Scientist: The target is the RCK C-terminal domain of STH2172, an uncharacterized transporter from Symbiobacterium thermophilum: RTLKDVPGVSPEITCWTLRVCRPKAFGRTVRDLVAEHRLQVVFGRIRRGDHADVVSWETHLEEGDLVTAVGPVEELERAAQVIGC

The starting binder is a nanobody of 121 residues: EVQLLESGGGLVQPGGSLRLSCAASGFTADYYFSSWVRQAPGKGPEWVSGILSDGSEIYYADSVKGRFTISRDNSKNTLYLQMNSLRAEDTAVYYCARFDLDDVERPSDYRGQGTLVTVSS

Predicted complex (target, then binder):
């Protein structure tokens, strides 16, 4: 996976926690969302209620889930437009 | 107190190899993302490579694929970067970075002070 080299854009990474709040993400797997939107982030953990687990390609996102994601800020912004608030 | 300490940098000729280490101490998280970030003189930082603590995801920048290998030894709390076929453009300070992910609501990030790699004939 390659960070895009653009003038004035840092290739630096950071980590965000996203709350799943976009209806188009509900019930979708991480695999399908990443493929459809070509998201260039690494998902870490997902928390649903009192339970936390490792995100996998087969993980289904549901309303209210908290998901960590690591990547360039531009890609994290794109991920938030797809899945979170 | 948590610490990340990079080592293994130095002067090497083009085509040579170096292995960088990042020793972690004081950390309590079981799930984290570790990475190497480099900054060449006069340039912004570049994400070189990264690995999840369970080994399930590995990232390499296109500029280093096939030449660099990231790995880790959890029993020693140490992250490695094996750098082969070094080029002058790999000259940079290399930083170890870590995001602790056990607390989904409050991930923490940490960065060491860096180790200098100079590739010059």
């Amino acid at each position: 996976r390659t960070l895009k080299d653009v003038p004035g854009v840092s290739p630096e990474i950071t980590c965000w926690t996203l709350r799943v709040c976009r209806p188009k993400a509900f019930g979708r797997t991480v695999r399908d969302l990443v493929a459809e939107h070509r998201l260039q982030v690494v998902f870490g953990r997902i928390r649903r209620g009192d339970h936390a687990d490792v995100v996998s390609w087969e993980t289904h996102l549901e309303e209210g889930d908290l998901v960590t994601a690591v990547g360039p800020v531009e890609e994290l912004e794109r991920a938030a437009q797809v899945i979170g608030c | 107190e948590v610490q990340l300490l990079e080592s293994g940098g130095g002067l090497v000729q083009p085509g040579g190899s170096l292995r960088l280490s990042c020793a972690a101490s004081g950390f309590t998280a079981d799930y984290y993302f570790s990475s190497w970030v480099r900054q060449a003189p006069g340039k912004g930082p570049e994400w070189v490579s990264g690995i999840l603590s369970d080994g399930s995801e590995i990232y390499y920048a296109d500029s280093v694929k096939g030449r660099f290998t990231i790995s880790r030894d959890n029993s020693k709390n140490t992250l490695y970067l094996q750098m082969n076929s070094l080029r002058a453009e790999d000259t940079a300070v290399y930083y170890c970075a870590r995001f602790d992910l056990d607390d989904v609501e409050r991930p923490s990030d940490y960065r060491g002070q860096g180790t200098l790699v100079t590739v010059s004939s």

Numbering runs sequentially along each chain, without an antibody scheme. How does the binder sit?

Colleague: The complexes, and the effects on binding inferred from them, are computed rather than measured. The nanobody lies across the target's strands and nearby loops. Its Tyr31 covers target Gly44, Arg45 and Val54, while its Phe33, Leu52 and Glu57 gather around target Val42. Its framework Trp47 and CDR3 Phe99 meet target Ile13, and its Val104 makes a backbone hydrogen bond to target Thr17.

Scientist: Take that as the parent sequence. What's the likely effect of arginine in place of Tyr31 in CDR1, with aspartate in place of Leu52 in CDR2?

Colleague: Likely a loss in binding. The design finds no reliable pose. Arginine may repel target Arg45, and aspartate may be poorly accommodated beside nonpolar Val42, but their effects can't be separated.

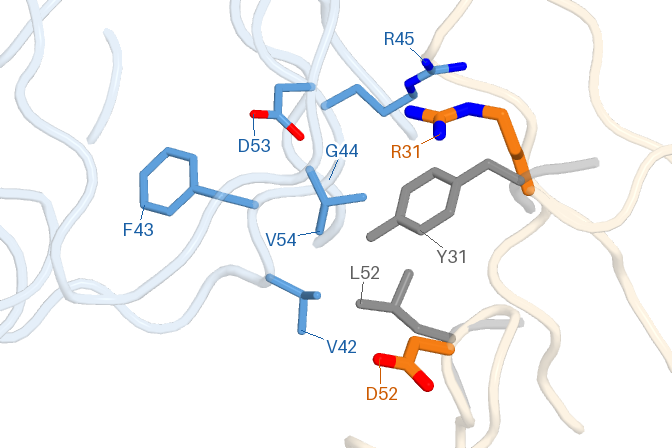
Arg31 and Asp52 overlaid on the earlier pose near target Val42 and Arg45, with old side chains gray, new ones orange and target residues blue. The close-ups each come from a single predicted structure, whose polar contacts are dashed; the text counts only contacts that most of the models share.

Scientist: In CDR2, Tyr59 has no consistent contact. Should I expect arginine in its place to boost binding?

Colleague: No, expect about the same, so the parent sequence stays. Arg59 reaches target Val42, but that contact apparently adds little.

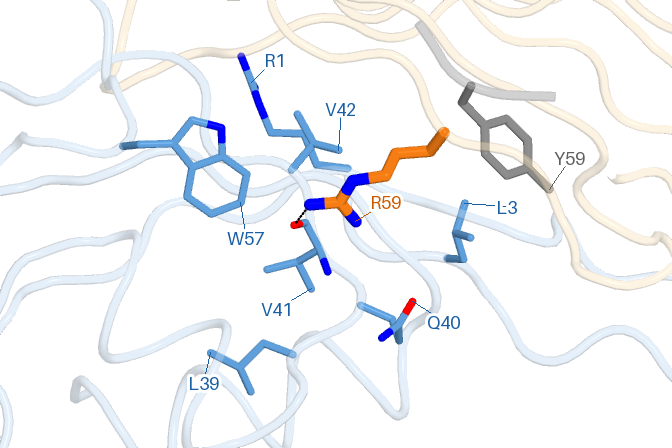
Arginine in place of Tyr59, near target Gln40 and Val42.

Scientist: What happens to affinity with phenylalanine in place of Tyr31, the ring over target Gly44, Arg45 and Val54?

Colleague: Predicted affinity rises, and this becomes the parent sequence. The ring keeps those partners without its hydroxyl, while binder Asp102 loses a salt bridge to target Arg45. The contacts don't explain the gain.

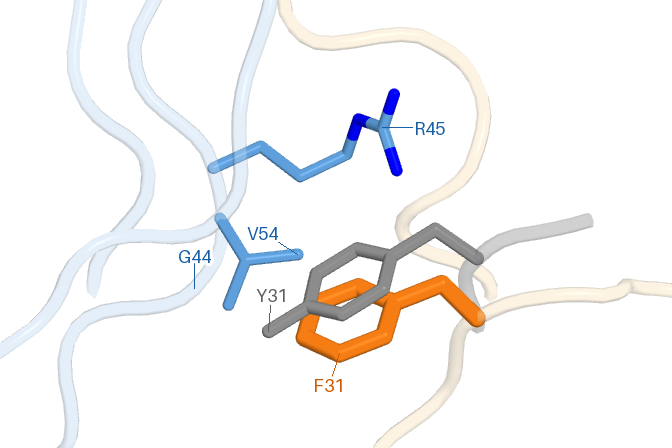
Phenylalanine in place of Tyr31, beside target Gly44, Arg45 and Val54.

Scientist: CDR1's Ser35 grazes target Ile13, and Phe99 rests on target Ile13, Thr14, Cys15 and Val70. Is arginine in place of both an upgrade?

Colleague: No, a large predicted downgrade, with no dependable pose. Two long, charged side chains probably suit this mostly nonpolar patch poorly, since burying a charge means stripping away its water.

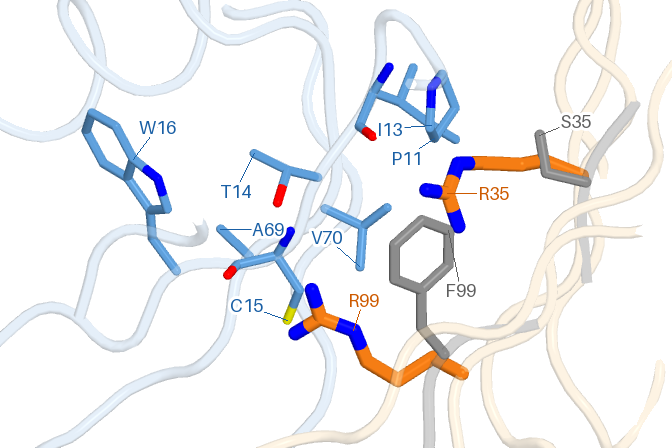
Arg35 and Arg99 overlaid on the earlier pose near target Ile13, Cys15 and Val70.

Scientist: Consider isoleucine in place of Leu52, which touches target Val42, and phenylalanine in place of CDR3's Asp109, which has no stable partner. Would you say binding weakens?

Colleague: Yes, it is predicted to. The placement becomes uncertain, so contacts can't tell us whether the differently branched side chain or the added ring is responsible.

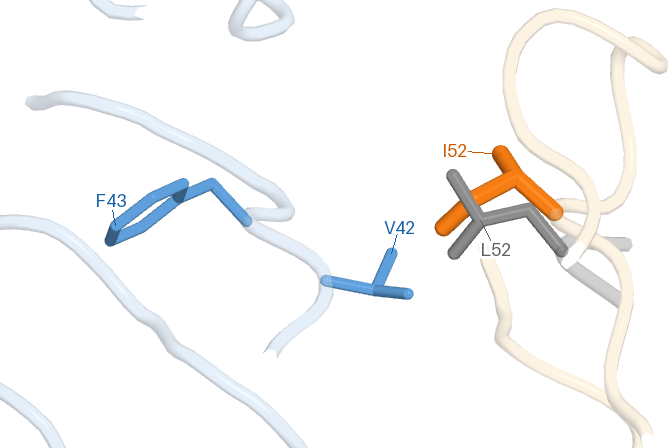
Isoleucine in place of Leu52, near target Val42 and Phe43.

Scientist: In CDR3, Leu101 brushes the target's strands around Gly44 and Thr68, while Glu105 touches target Leu66 and forms a salt bridge with Arg47. What's the likely effect of tryptophan in place of Leu101 and lysine in place of Glu105?

Colleague: Likely a large loss in binding. No convincing complex emerges. Tryptophan could crowd the strands, and lysine could turn attraction to target Arg47 into repulsion.

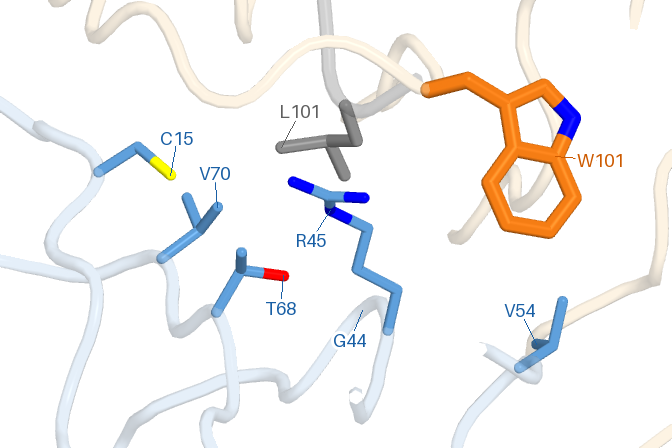
Tryptophan in place of Leu101, near target Gly44, Arg45 and Thr68.

Scientist: Phe31 still covers target Gly44, Arg45 and Val54, and CDR3's Asp103 makes no lasting contact. Should I expect a boost from tyrosine in place of Phe31 with asparagine in place of Asp103?

Colleague: No, expect a decline. Tyr31 keeps the same partners, and Asn103 only skims target Thr68. Binder Asp102 regains its salt bridge, while Glu105 leaves target Leu66. Undoing the earlier gain may account for this, though asparagine could contribute.

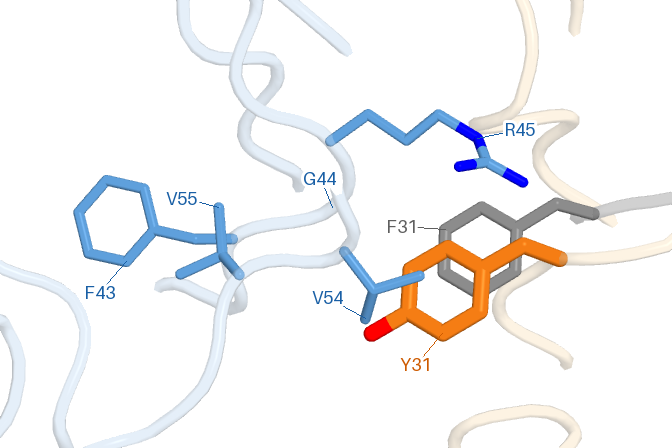
Tyrosine in place of Phe31, beside target Gly44, Arg45 and Val54.

Scientist: What happens to affinity with isoleucine in place of CDR1's Phe33 and asparagine in place of Leu52? Both old residues touch target Val42, and Phe33 also meets Val70.

Colleague: Computed affinity rises, and both changes enter the parent sequence. Ile33 keeps those contacts and adds target Gly44, while Asn52 hydrogen-bonds to the backbone of target Val55. Binder Trp47 gains target Val41 and Val70, though Glu57 loses a hydrogen bond to target Trp57. A smaller hydrophobe beside a polar anchor may let the surfaces fit more closely.

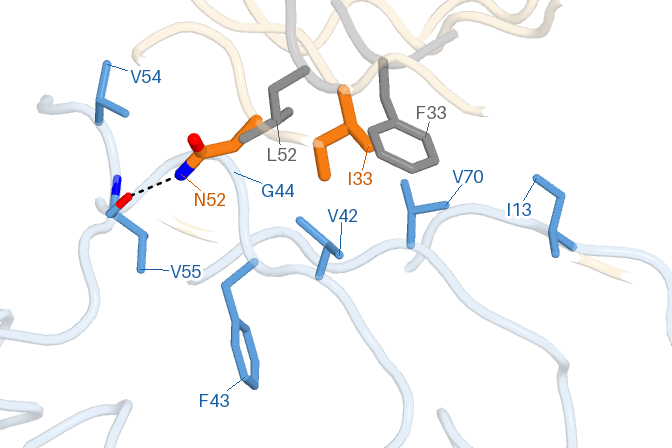
Isoleucine and asparagine in place of Phe33 and Leu52, near target Val42, Val55 and Val70.

Scientist: Is asparagine in place of Gly50, with threonine in place of Val104, an upgrade? Gly50 in CDR2 just reaches target Val42. Val104 in CDR3 lies against target Arg45 and bonds through its backbone to Thr17.

Colleague: No, a steep predicted downgrade, without a trustworthy pose. There may be no room for a side chain at 50, or threonine's hydroxyl may spoil nonpolar packing at 104.

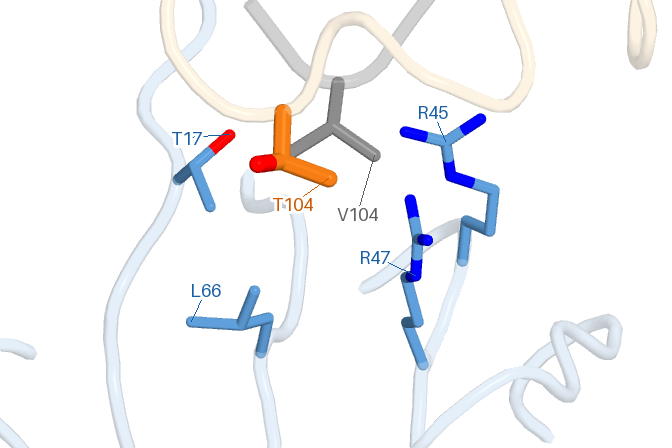
Threonine in place of Val104, near target Thr17 and Arg45.

Scientist: Now take leucine in place of CDR2's Glu57, which touches target Val42, Phe43 and Trp57 and hydrogen-bonds to the Phe43 backbone. In your opinion, does this design bind more poorly?

Colleague: No, it is predicted to bind far more strongly, and becomes the parent sequence. Leu57 nestles against target Phe43, Val55, Ser56 and Trp57. A compact hydrophobe probably suits this partly aromatic patch better than a charge, even at the price of the hydrogen bond and binder Trp47's contact with target Val70.

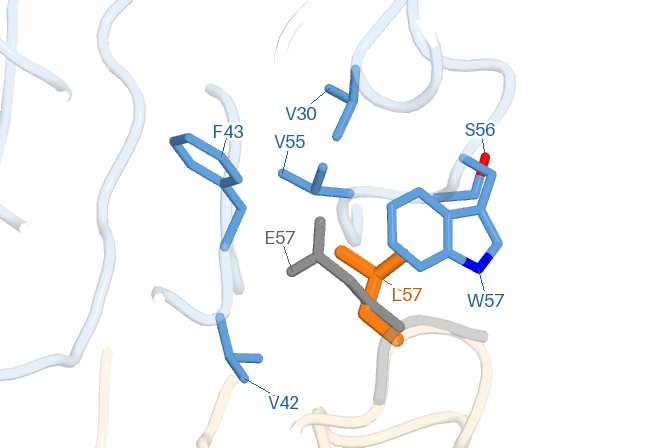
Leucine in place of Glu57, beside target Phe43, Val55 and Trp57.

Scientist: What's the likely effect of tyrosine in place of Asp109, which now grazes target Leu3 and Lys4?

Colleague: Likely no real change, so aspartate stays. Tyrosine only brushes target Thr2, Lys4 and Asp5, suggesting this position is too peripheral to reward a ring.

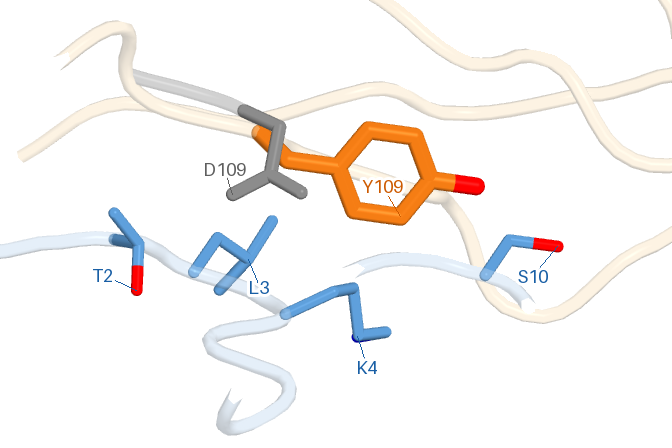
Tyrosine in place of Asp109, near target Thr2, Leu3 and Lys4.

Scientist: Asn52 bonds to the backbone of target Val55. Should I expect histidine in its place to boost binding?

Colleague: No, expect a sharp decline. His52 bonds instead to the backbone of target Phe43 and Gly44, and touches Gly44 and Val54. Binder Ile33 loses target Gly44, and binder Phe31 loses target Ala52 and Asp53. The bulkier ring may make its contacts at its neighbours' expense.

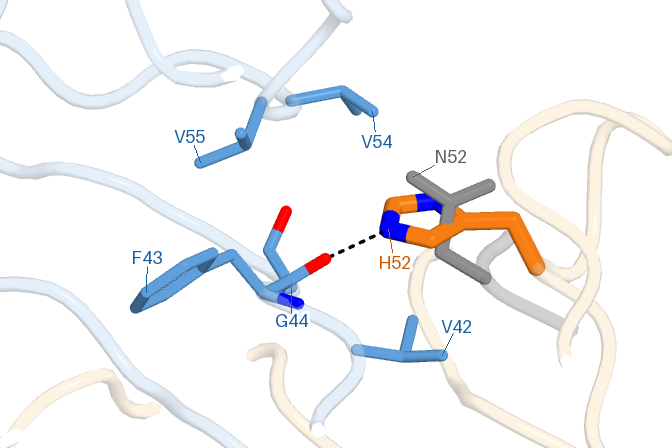
Histidine in place of Asn52, near target Phe43, Gly44 and Val55.

Scientist: What happens to affinity with phenylalanine back in place of Ile33, which contacts target Val42, Gly44 and Val70?

Colleague: Modelled affinity falls a long way. The ring keeps Val42 and Val70 but misses Gly44, and binder Trp47 trades target Val41 and Val42 for Val70. This single change shows that isoleucine matters in this parent sequence, perhaps because it leaves room for close packing nearby.

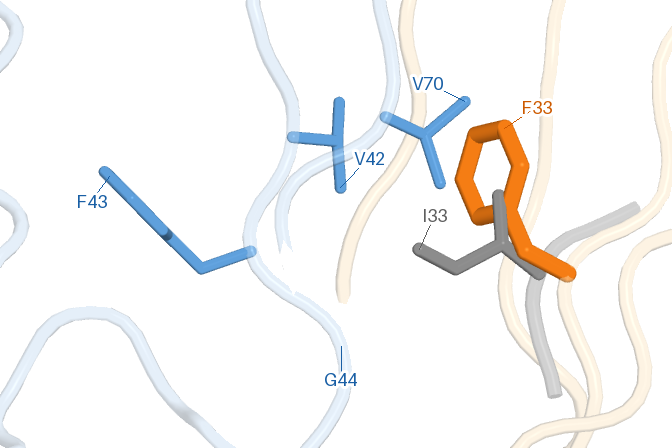
Phenylalanine in place of Ile33, near target Val42, Gly44 and Val70.

Scientist: Is tyrosine in place of Phe31, with leucine in place of Asn52, an upgrade? Phe31 currently touches target Arg45, Ala52, Asp53 and Val54, and Asn52 holds the target's Val55 backbone.

Colleague: No, a major predicted downgrade. The pose shifts. Tyr31 bonds to the backbone of target Gly44, but Leu52 finds no steady partner, and binder Ser56 also loses its bond to target Val55. Losing those anchors is a plausible cause, though neither change is isolated.

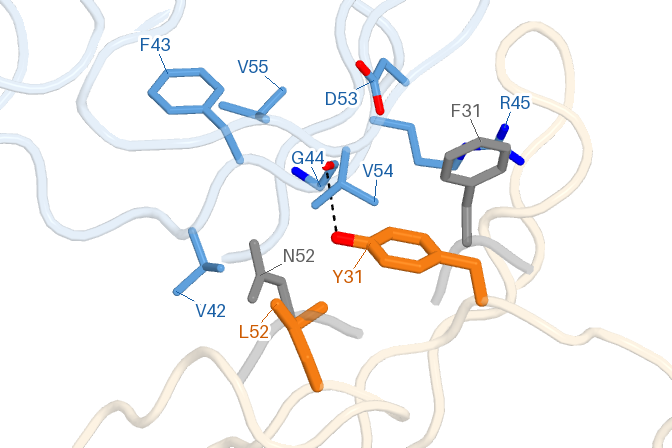
Tyrosine and leucine in place of Phe31 and Asn52, near target Gly44, Val54 and Val55.

Scientist: Pair that same tyrosine in place of Phe31 with isoleucine in place of Leu101, which now lies on target Gly44, Arg45 and Thr68 and has a backbone hydrogen bond to Arg45. Would you say binding weakens?

Colleague: No, it is predicted to strengthen, and both changes join the parent sequence. Tyr31 touches target Arg45 and Val54, and Ile101 keeps leucine's packing partners without the hydrogen bond. Binder Trp47 gains target Gln40 and Val70, and binder Ser53 replaces Asp54 against target Val54. Isoleucine's shape may improve the seating, but the credit belongs to the pair.

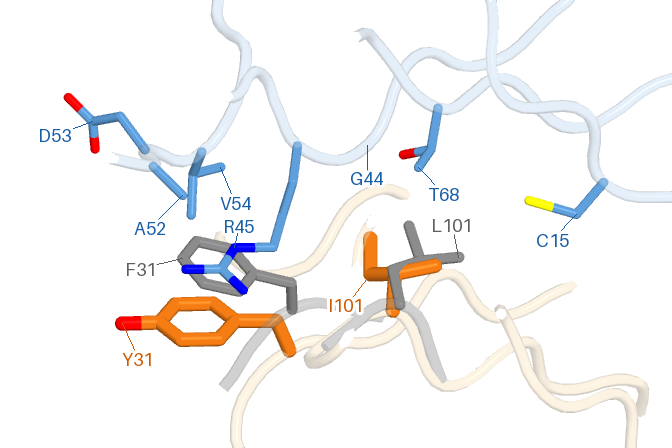
Isoleucine and tyrosine in place of Leu101 and Phe31, near target Arg45, Val54 and Thr68.

Scientist: What's the likely effect of tyrosine in place of Leu57, which sits against target Phe43, Val55, Ser56 and Trp57?

Colleague: Likely a loss in binding. Tyr57 contacts target Val30, Val42, Phe43 and Trp57 and bonds to the Val41 backbone. However, binder Ser53 and Ser56 lose their hold on target Val54 and Val55, so the larger ring may displace CDR2.

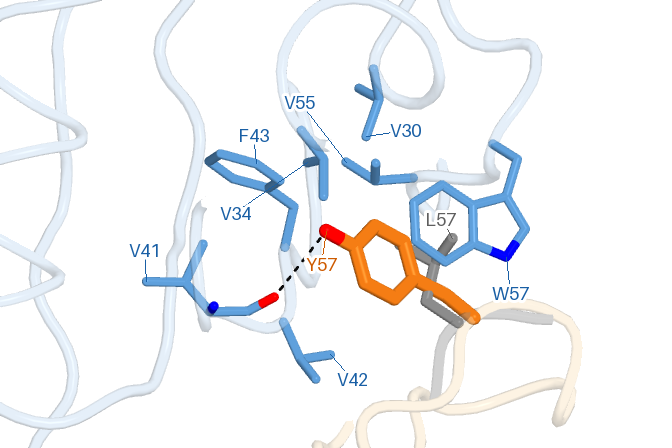
Tyrosine in place of Leu57, near target Val41, Phe43 and Trp57.

Scientist: CDR2's Ser56 hydrogen-bonds to the backbone of target Val55 and, through its own backbone, to target Trp57. Should I expect a boost from glycine in its place?

Colleague: No, expect little difference, so serine stays. Gly56 keeps only the bond to Trp57, which suggests the other is dispensable here.

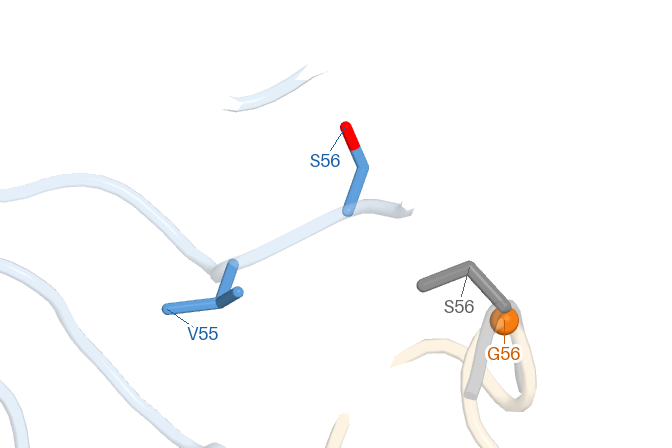
Glycine in place of binder Ser56, near target Val55 and Ser56.

Scientist: Which design comes out best overall?

Colleague: The one carrying Ile33, Asn52, Leu57 and Ile101, with position 31 back at tyrosine. It has a confidently modelled interface and is predicted to bind far better than the start: EVQLLESGGGLVQPGGSLRLSCAASGFTADYYISSWVRQAPGKGPEWVSGINSDGSLIYYADSVKGRFTISRDNSKNTLYLQMNSLRAEDTAVYYCARFDIDDVERPSDYRGQGTLVTVSS

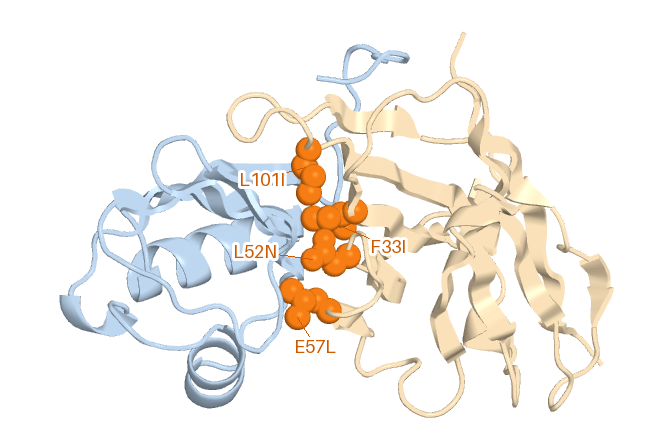
The final complex, with the target pale blue, the binder pale orange and side chains that differ from the start as orange spheres.

Scientist: What does this target want from a binder?

Colleague: The predictions favor medium-sized hydrophobes around a small polar anchor. The clearest cases are binder Ile33, on target Val42, Gly44 and Val70, and binder Leu57, beside target Phe43 and Trp57. At binder position 52 they favor asparagine, which in the final design bonds to the backbone of target Phe43, Gly44 and Val55.

They also favor keeping an aromatic ring at binder position 31, with the choice of ring depending on context, and an aliphatic residue at 101. Binder Trp47 and Phe99 cover the patch around target Ile13 and Val70, while binder Val104 and Glu105 engage target Thr17 and Arg47, though none of these four is changed alone. Binder positions 56, 59 and 109 each tolerate a change without benefit.

The predictions argue against aromatic rings at 33, 52 and 57, and against charges facing the nonpolar patches. An added hydrogen bond is a poor bargain when the side chain making it appears to unsettle its neighbours.